The target is the antitoxin of a type II RES/Xre toxin-antitoxin system from Deinococcus malanensis.

Target sequence: MTTAPRPARPPFIPTRTAPPLPGATLLGINAKSIIELSEVLDQGFTVSCAERVIHHLGLPLNAALKIMGVSPTTFHSYRREERLLRPETSRALYELASLAETAEAYFEEDDAAHRWLRTPSASFGGKTPLEYAGVPGGAAYVETLLHRLEHGVYS

Starting minibinder: MSSKKKYTKKQISVVLDLMFKYIRHIIFDYERKPKKSLKTKKEALENIKETIEDILDFIEEEKKN

In silico complex, binder last:
């Protein structure tokens, strides 16, 4: 009897049940463990969720789709059919959301963070941080570099 | 719907990858003290410990088969 959870308590933003990884808030992930997060990624995200993240970052749709490795035709088909994105596409979306929230926390202002994320840099071979995040291992590299930058560089 | 969680080798790989990302962000939080919420470092480490124990239990069961 007391084992039943409280009903209707799916917070859009986690309420402190477990420490969230960056990206969970933007994607509306309500996972209580690393294992649950892995299951969410395996199930996949909706096209609507992807569009929300893309809009949040100020990316043109086709640029974001290129980073995520999905064609516009496939993306449109998934939207019309209300299909969940494939696991690999959903993981790419998660890495973009994670990078966004990491940068936002670091800059302490969304506009500055998003500008940095969209600005080409020699550190990324002329790519933007978001574009580089689409390269295998790139998201981790961008996050690591972000954490090692001096504060003066962001302005 | 499933009331019982079973780890596959694929799921273990994903979990380990996410755990590595989690540890990296704990390190960053320790050095930078970001304003974005993470639970206390203790709670984060306990979550990781429990996840590791779950993975070890899976490996032990796999050895029996």
């Amino acid at each position: 009897m007391t084992t039943a959870p409280r009903p209707a308590r799916p917070p859009f933003i986690p309420t402190r049940t477990a420490p969230p990884l960056p990206g969970a808030t933007l994607l509306g992930i309500n996972a209580k463990s690393i294992i649950e997060l892995s299951e969410v990624l395996d199930q996949g995200f909706t096209v609507s969720c992807a569009e929300r993240v893309i809009h949040h970052l100020g990316l043109p749709l086709n640029a974001a789709l290129k980073i995520m490795g999905v064609s516009p035709t496939t993306f449109h088909s998934y939207r019309r059919e209300e299909r969940l994105l494939r696991p690999e596409t959903s993981r790419a979306l998660y890495e973009l959301a994670s990078l966004a929230e990491t940068a936002e926390a670091y800059f302490e202002e969304d506009d500055a963070a998003h500008r940095w994320l969209r600005t080409p840099s020699a550190s990324f071979g002329g790519k933007t941080p978001l574009e580089y995040a689409g390269v295998p291992g790139g998201a981790a590299y961008v996050e690591t570099l972000l954490h090692r930058l001096e504060h003066g560089v962001y302005s | 719907m499933s009331s019982k969680k079973k780890y596959t080798k694929k799921q273990i790989s994903v979990v380990l990858d996410l755990m590595f990302k989690y540890i990296r962000h704990i390190i960053f939080d320790y050095e930078r003290k970001p304003k974005k919420s993470l639970k206390t470092k203790k709670e984060a480490l306990e979550n990781i410990k429990e996840t590791i124990e779950d993975i070890l239990d899976f490996i032990e069961e796999e050895k029996k088969n």

All structures and binding outcomes here are computed predictions, not measurements.

Binder Asn65, the last residue of the chain, has no steady contact with the target. True or false: relative to the starting design, swapping asparagine 65 to glutamine would favor binding?

Prediction: False; binding would be essentially unaffected. The longer amide finds no partner either. The starting design remains the template, the best design so far, on which each mutant is built.

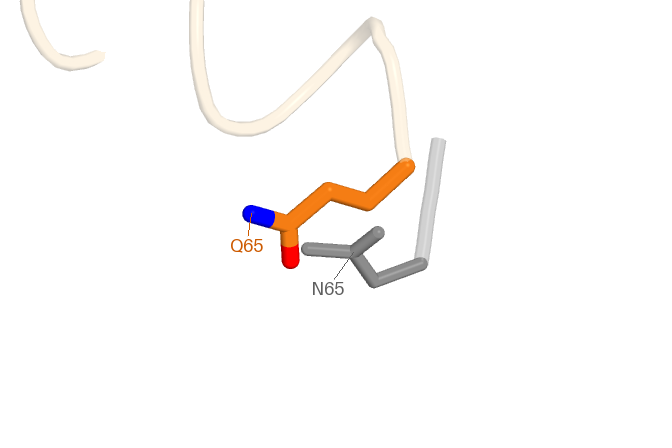
Asparagine 65 to glutamine, old side chain gray and new orange; target residues, blue in close-ups, are too distant to appear. Each close-up shows one of several predicted models, with close polar atoms joined by dashes; a bond that most other predictions lack is treated as absent in the text.

Binder Asp54, in helix 2, rests against target Ile35, while loop residues Ser37 and Asn65 make no lasting contact. Is a mutant combining serine 37 to threonine, aspartate 54 to serine and asparagine 65 to glutamine a stronger binder?

Prediction: Yes, stronger. None of the new residues holds the target, but the pose shifts. Binder Tyr7 and Gln11 gain hydrogen bonds to target Glu39 and Asp42, respectively, while Tyr7 leaves target Ile35 and binder Val14 eases off target Ser38. The new seating may explain the gain, though no single swap can be credited. All three enter the template.

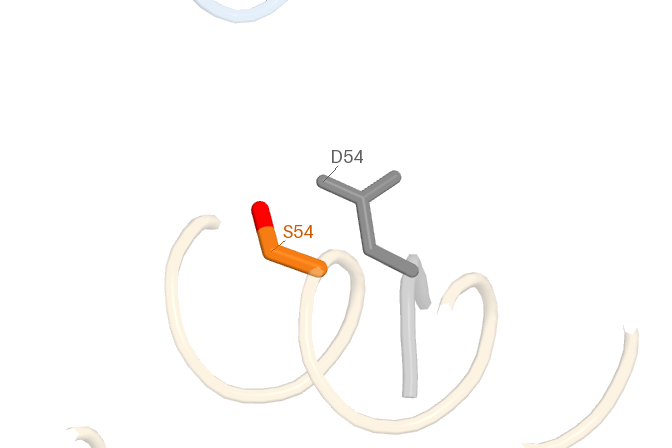
Aspartate 54 to serine, with the old binder overlaid on the new pose and no target residue near enough to draw.

Binder Lys21, in helix 1, lies against target Pro22 and Tyr94, forms salt bridges with Glu95 and Glu143, and hydrogen-bonds to Ser98. Does lysine 21 to arginine favor binding or disfavor it?

Prediction: Disfavors it. Only the Glu95 bridge survives. The charge is unchanged, so arginine's broad, flat tip probably fits this site less well than lysine's compact amine.

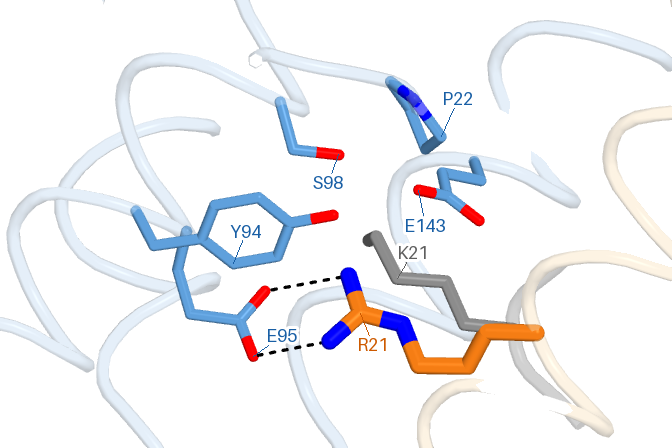
Lysine 21 to arginine, among target Pro22, Tyr94, Glu95, Ser98 and Glu143.

Beside that lysine network, binder Tyr22 touches target Pro19 and Ile34 and hydrogen-bonds to the Pro19 backbone, while binder Glu31 bonds to target His147. True or false: lysine 21 to arginine, tyrosine 22 to glutamine and glutamate 31 to lysine would together favor binding?

Prediction: False; they would strongly disfavor it. The binder cannot be placed reliably, so its new contacts are unknown. Disturbing several attachment points on helix 1 is the likely cause.

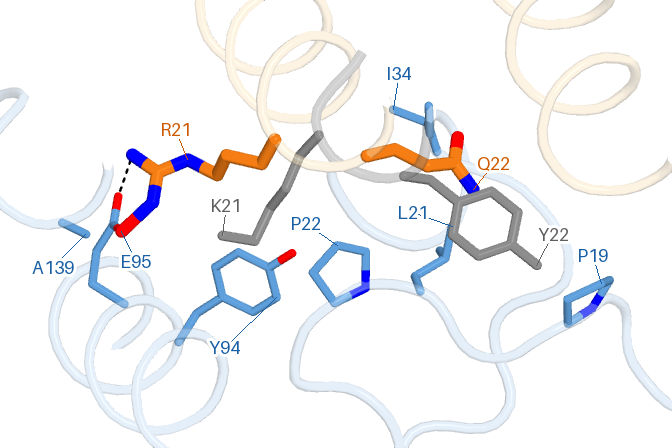
Lysine 21 to arginine and tyrosine 22 to glutamine, near target Pro19, Ile34, Tyr94 and Glu95.

Binder Glu62, late in helix 2, has no regular partner on the target. Is the glutamate 62 to glutamine mutant a stronger binder?

Prediction: Yes, stronger, and it becomes the template. Gln62 has no partner either. Elsewhere, binder Arg32 gains a salt bridge to target Glu150, while binder Met19 and Glu31 lose some packing. Removing a negative charge may suit the target's glutamate-rich surface, but no local contact explains the result.

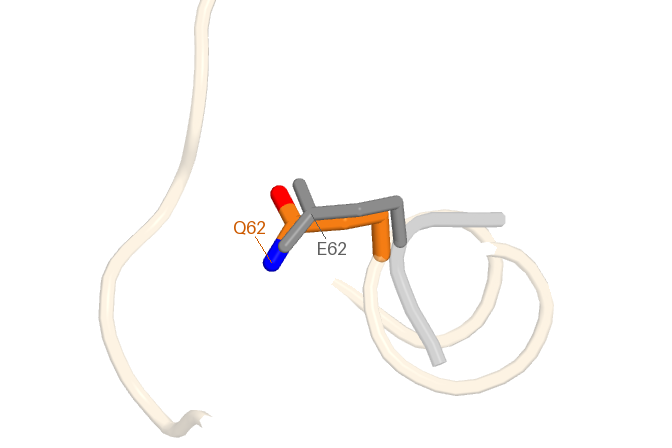
Glutamate 62 to glutamine, with no target residue within drawing range.

In this template, binder Lys21 still engages target Pro22, Tyr94, Glu95, Ser98 and Glu143. Does lysine 21 to arginine favor binding here or disfavor it?

Prediction: Disfavors it, by a wide margin. Arginine keeps both salt bridges and the hydrogen bond but loses the packing against Pro22 and Tyr94, and binder Asp17 ends up near the like-charged target Glu95. Both single arginine mutants lose that packing, suggesting that shape matters alongside charge.

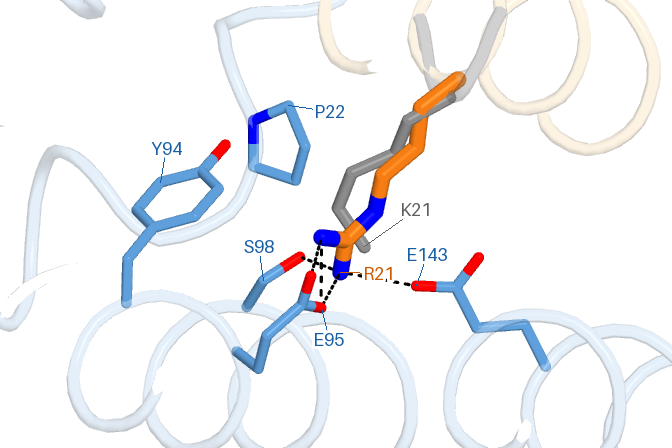
Lysine 21 to arginine, with target Pro22, Tyr94, Glu95, Ser98 and Glu143.

Binder Val14, in helix 1, only grazes target Ser38 and Arg91. True or false: relative to the template, valine 14 to leucine would favor binding?

Prediction: False; binding would hardly change. Leucine reaches target Ser38, Leu41 and Arg91, and helix 2 picks up contacts with target Arg9 and Phe12. The added packing brings no clear benefit, so valine stays.

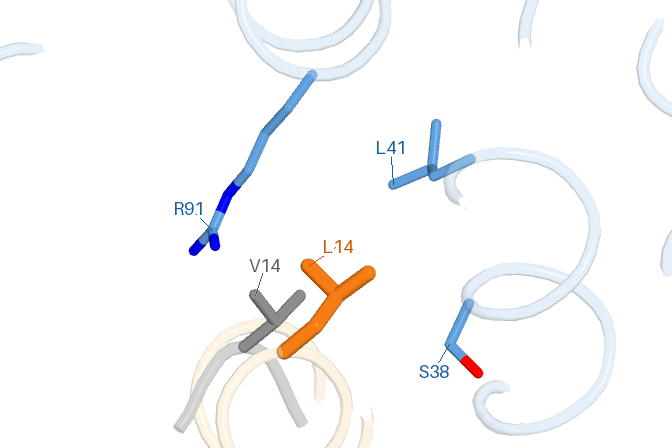
Valine 14 to leucine, beside target Ser38, Leu41 and Arg91.

Binder Ser3, in the opening loop, makes no persistent target contact. Is the serine 3 to asparagine mutant a stronger binder?

Prediction: No, it binds about as well. Asparagine is likewise unengaged, which probably explains the tolerance. The template keeps serine.

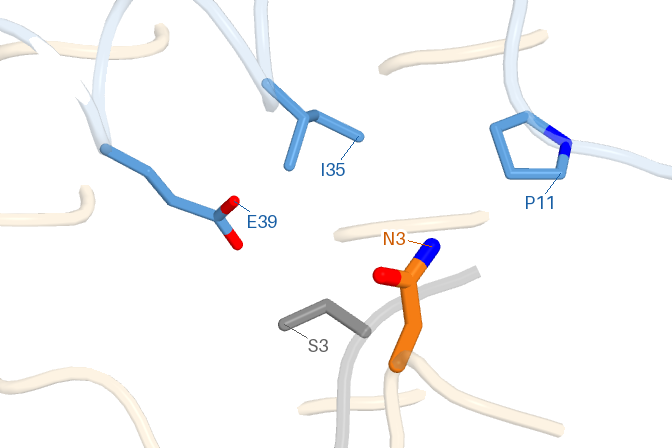
Serine 3 to asparagine, with target Pro11, Ile35 and Glu39.

Binder Lys21 bridges target Glu95 and Glu143 while contacting Pro22, Tyr94 and Ser98. Does lysine 21 to aspartate favor binding or disfavor it?

Prediction: Strongly disfavors it. Aspartate pairs with target Arg91 but gives up the lysine's whole network and sits close to Glu95. A short, negative side chain seems poorly suited to this acidic site.

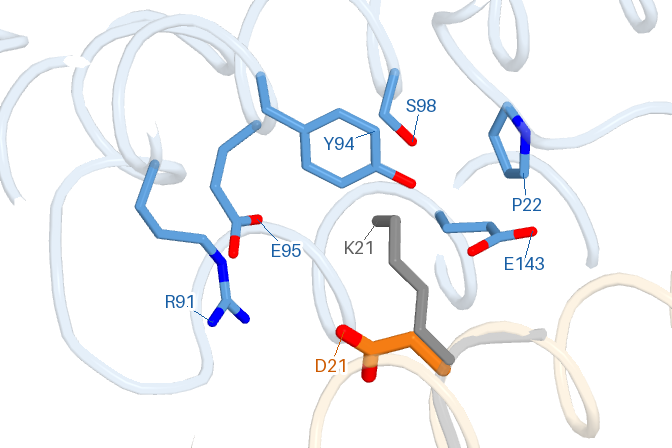
Lysine 21 to aspartate, among target residues including Arg91, Tyr94, Glu95 and Glu143.

Binder Arg24, in helix 1, leans on target Ala140 and forms a salt bridge with Glu143. True or false: arginine 24 to tyrosine would favor binding?

Prediction: False; it would greatly weaken binding. Tyrosine makes no steady contact, and binder Phe28 loses target Thr144. New packing elsewhere, on target Phe12 and Ala105, apparently cannot replace the charge pair.

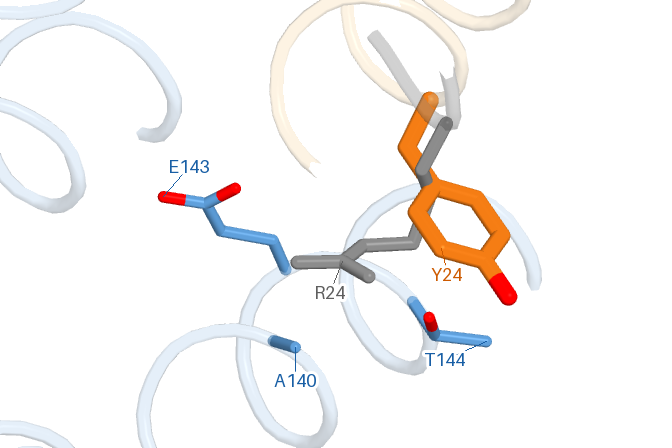
Arginine 24 to tyrosine, near target Ala140, Glu143 and Thr144.

Binder Asp17, in helix 1, just brushes target Arg91. Is the aspartate 17 to leucine mutant a stronger binder?

Prediction: No, it binds about as well. Leucine also only skims Arg91, suggesting that this position contributes little in the present pose. Aspartate is retained.

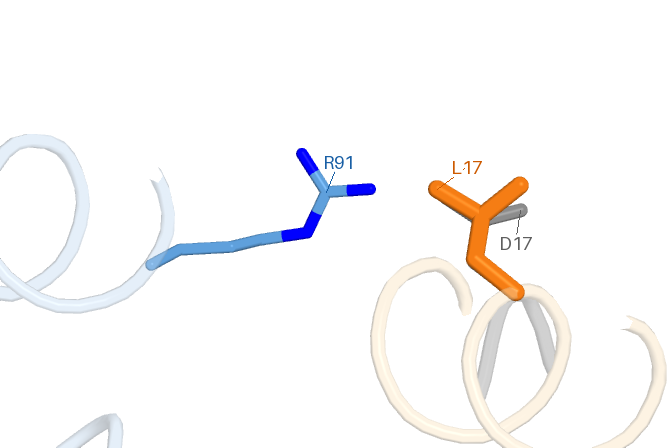
Aspartate 17 to leucine, beside target Arg91.

Binder Tyr7, in the opening loop, hydrogen-bonds to target Glu39. In helix 1, binder Ile26 touches target Pro19, and binder Arg32 bridges to target Glu150, bonds to the Ala105 backbone and lies against Tyr106, His147 and His151. Do tyrosine 7 to tryptophan, isoleucine 26 to leucine and arginine 32 to valine together favor binding or disfavor it?

Prediction: They disfavor it heavily. The pose shifts, leaving Trp7 on target Ile35, Leu26 on target Pro19 and Val32 merely touching target Glu150. Lost polar bonds at positions 7 and 32 are plausible causes, but their effects cannot be separated.

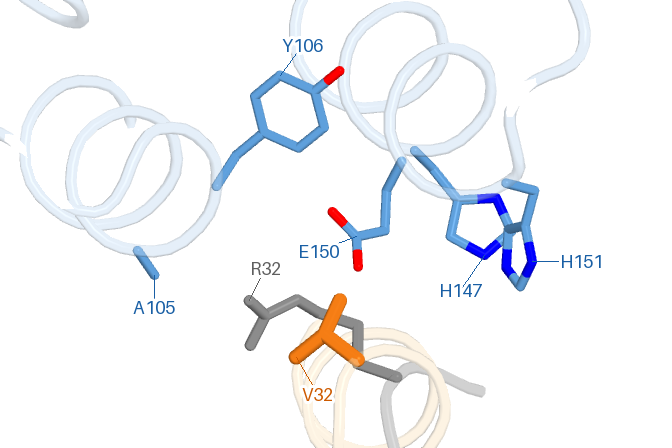
Arginine 32 to valine, with target Ala105, Tyr106, His147, Glu150 and His151.

Binder Arg32 spans the target from Ala105 and Tyr106 to His147, Glu150 and His151. True or false: arginine 32 to histidine would favor binding?

Prediction: False; it would disfavor binding. Histidine touches Tyr106 and hydrogen-bonds to Glu150, but the salt bridge and backbone bond disappear. Being shorter and mostly neutral, it probably cannot tie this patch together as arginine does.

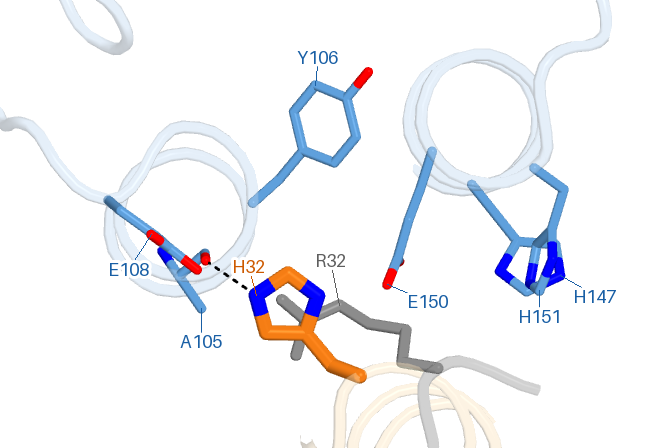
Arginine 32 to histidine, near target residues including Ala105, Tyr106 and Glu150.

Binder Leu18, in helix 1, nestles among target Ile34, Leu37, Ser38, Leu41 and Tyr94. Is the leucine 18 to tyrosine mutant a stronger binder?

Prediction: No, it is weaker. Tyrosine gains hydrogen bonds to target Arg91 and Glu95 but abandons Ile34, Ser38 and Leu41, and binder Arg32 loses its salt bridge. A snug fit in this largely hydrophobic patch seems worth more than the added polar bonds.

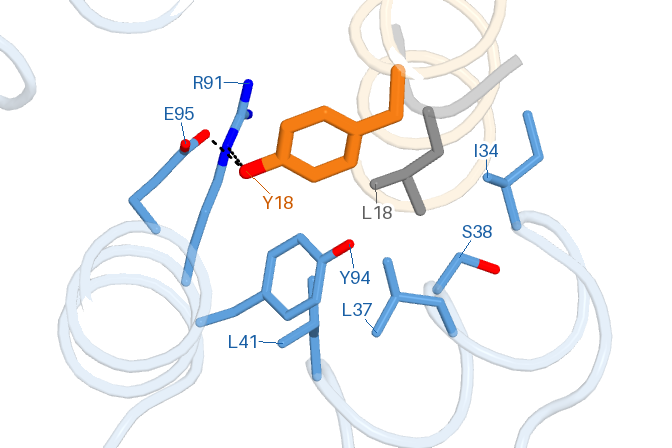
Leucine 18 to tyrosine, among target Ile34, Leu37, Ser38, Leu41, Arg91, Tyr94 and Glu95.

Binder Met19, in helix 1, makes only glancing contact with target Ile34. Does methionine 19 to tyrosine favor binding or disfavor it?

Prediction: Neither, it seems. The ring settles against Ile34 without changing other contacts, suggesting room for bulk but little reward. Methionine stays.

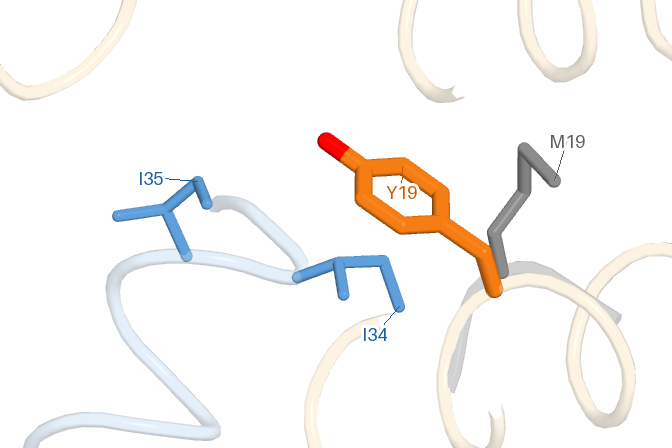
Methionine 19 to tyrosine, beside target Ile34 and Ile35.

Binder Tyr22 bonds to the backbone of target Pro19 and contacts Leu21, Pro22 and Ile34. Binder Arg24 holds target Ala140 and Glu143, and binder Asp29 touches target Pro19. True or false: tyrosine 22 to tryptophan, arginine 24 to tyrosine and aspartate 29 to phenylalanine would together favor binding?

Prediction: False; they would sharply disfavor it. No trustworthy arrangement of the complex emerges. The swap at 24 is very damaging alone, so this says little about the other two.

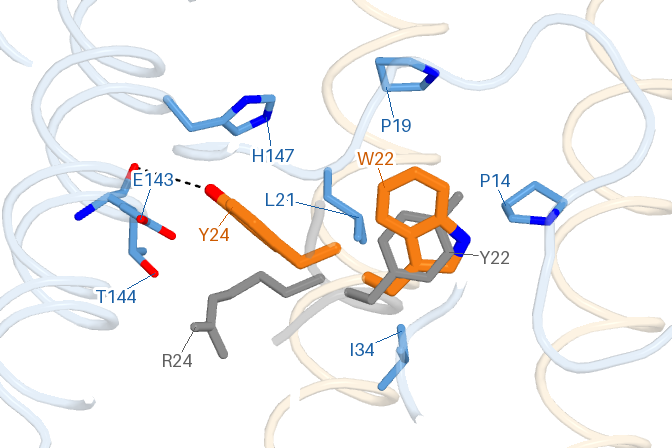
Tyrosine 22 to tryptophan and arginine 24 to tyrosine, near target residues including Pro19, Ile34 and Glu143.

Binder Ser54, in helix 2, has no stable target contact. Is the serine 54 to aspartate mutant a stronger binder?

Prediction: Yes, stronger, and it becomes the template. Aspartate, which met target Ile35 in the starting pose, now lies against target Pro11 and Phe12 and hydrogen-bonds to the Phe12 backbone. Binder Glu50 also reaches Phe12, binder Glu53 pairs with target Arg9, and binder Tyr22 meets target Pro14. The restored residue likely helps secure the target's N-terminal loop, so a side chain's value can depend on its setting.

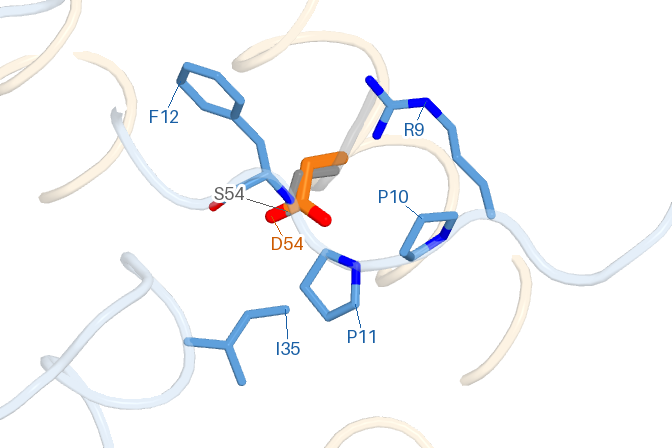
Serine 54 to aspartate, with target Arg9, Pro10, Pro11, Phe12 and Ile35.

In helix 1, binder Phe28 covers target Thr144 and His147, and binder Glu31 hydrogen-bonds to that histidine. In helix 2, binder Phe58 touches target Ile35. Do phenylalanine 28 to methionine, glutamate 31 to arginine and phenylalanine 58 to tyrosine together favor binding or disfavor it?

Prediction: They strongly disfavor it. Met28 retains only His147, Arg31 has no steady partner, and Tyr58 stays on Ile35. Binder Gln11 also loses its bond to target Asp42. A looser hold around His147 may be responsible, though no swap is tested alone.

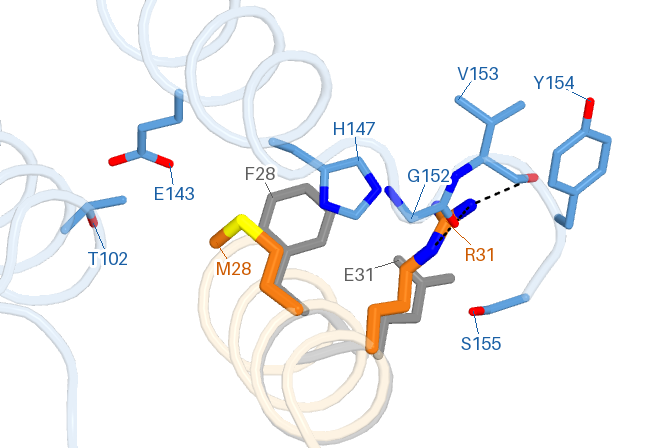
Phenylalanine 28 to methionine and glutamate 31 to arginine, near target residues including Thr102, Glu143 and His147.

The best design overall carries serine 37 to threonine, glutamate 62 to glutamine and asparagine 65 to glutamine, with aspartate restored at 54. It has a confidently modelled interface and is predicted to bind far better than the start. None of the three changed residues steadily contacts the target, so any influence they have is presumably indirect.

Final sequence: MSSKKKYTKKQISVVLDLMFKYIRHIIFDYERKPKKTLKTKKEALENIKETIEDILDFIEEQKKQ

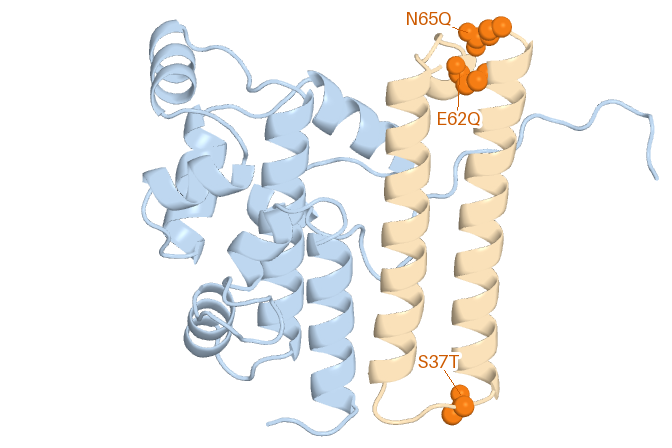
The final complex, target pale blue and binder pale orange, with side chains that differ from the start as orange spheres.

The predictions favor a binder whose first helix carries the interface. They prefer leucine at 18 for the hydrophobic patch around target Leu37, lysine at 21 between target Glu95 and Glu143, and arginines at 24 and 32 for target Glu143 and Glu150. Binder Tyr22 on the target's proline-rich loop, binder Phe28 and Glu31 at target His147, and binder Tyr7 at target Glu39 also look worth keeping, although they are only changed in combinations.

On helix 2, the predictions favor aspartate at 54 against the backbone of target Phe12, with nearby binder glutamates pairing with target Arg9, and neutral glutamine at 62. Binder positions 3, 14, 17, 19 and 65 tolerate the single swaps tried without clear gain. The changes to avoid, by these predictions, are arginine or aspartate at 21, tyrosine at 18, and trading the long, positive side chains at 24 and 32 for neutral ones.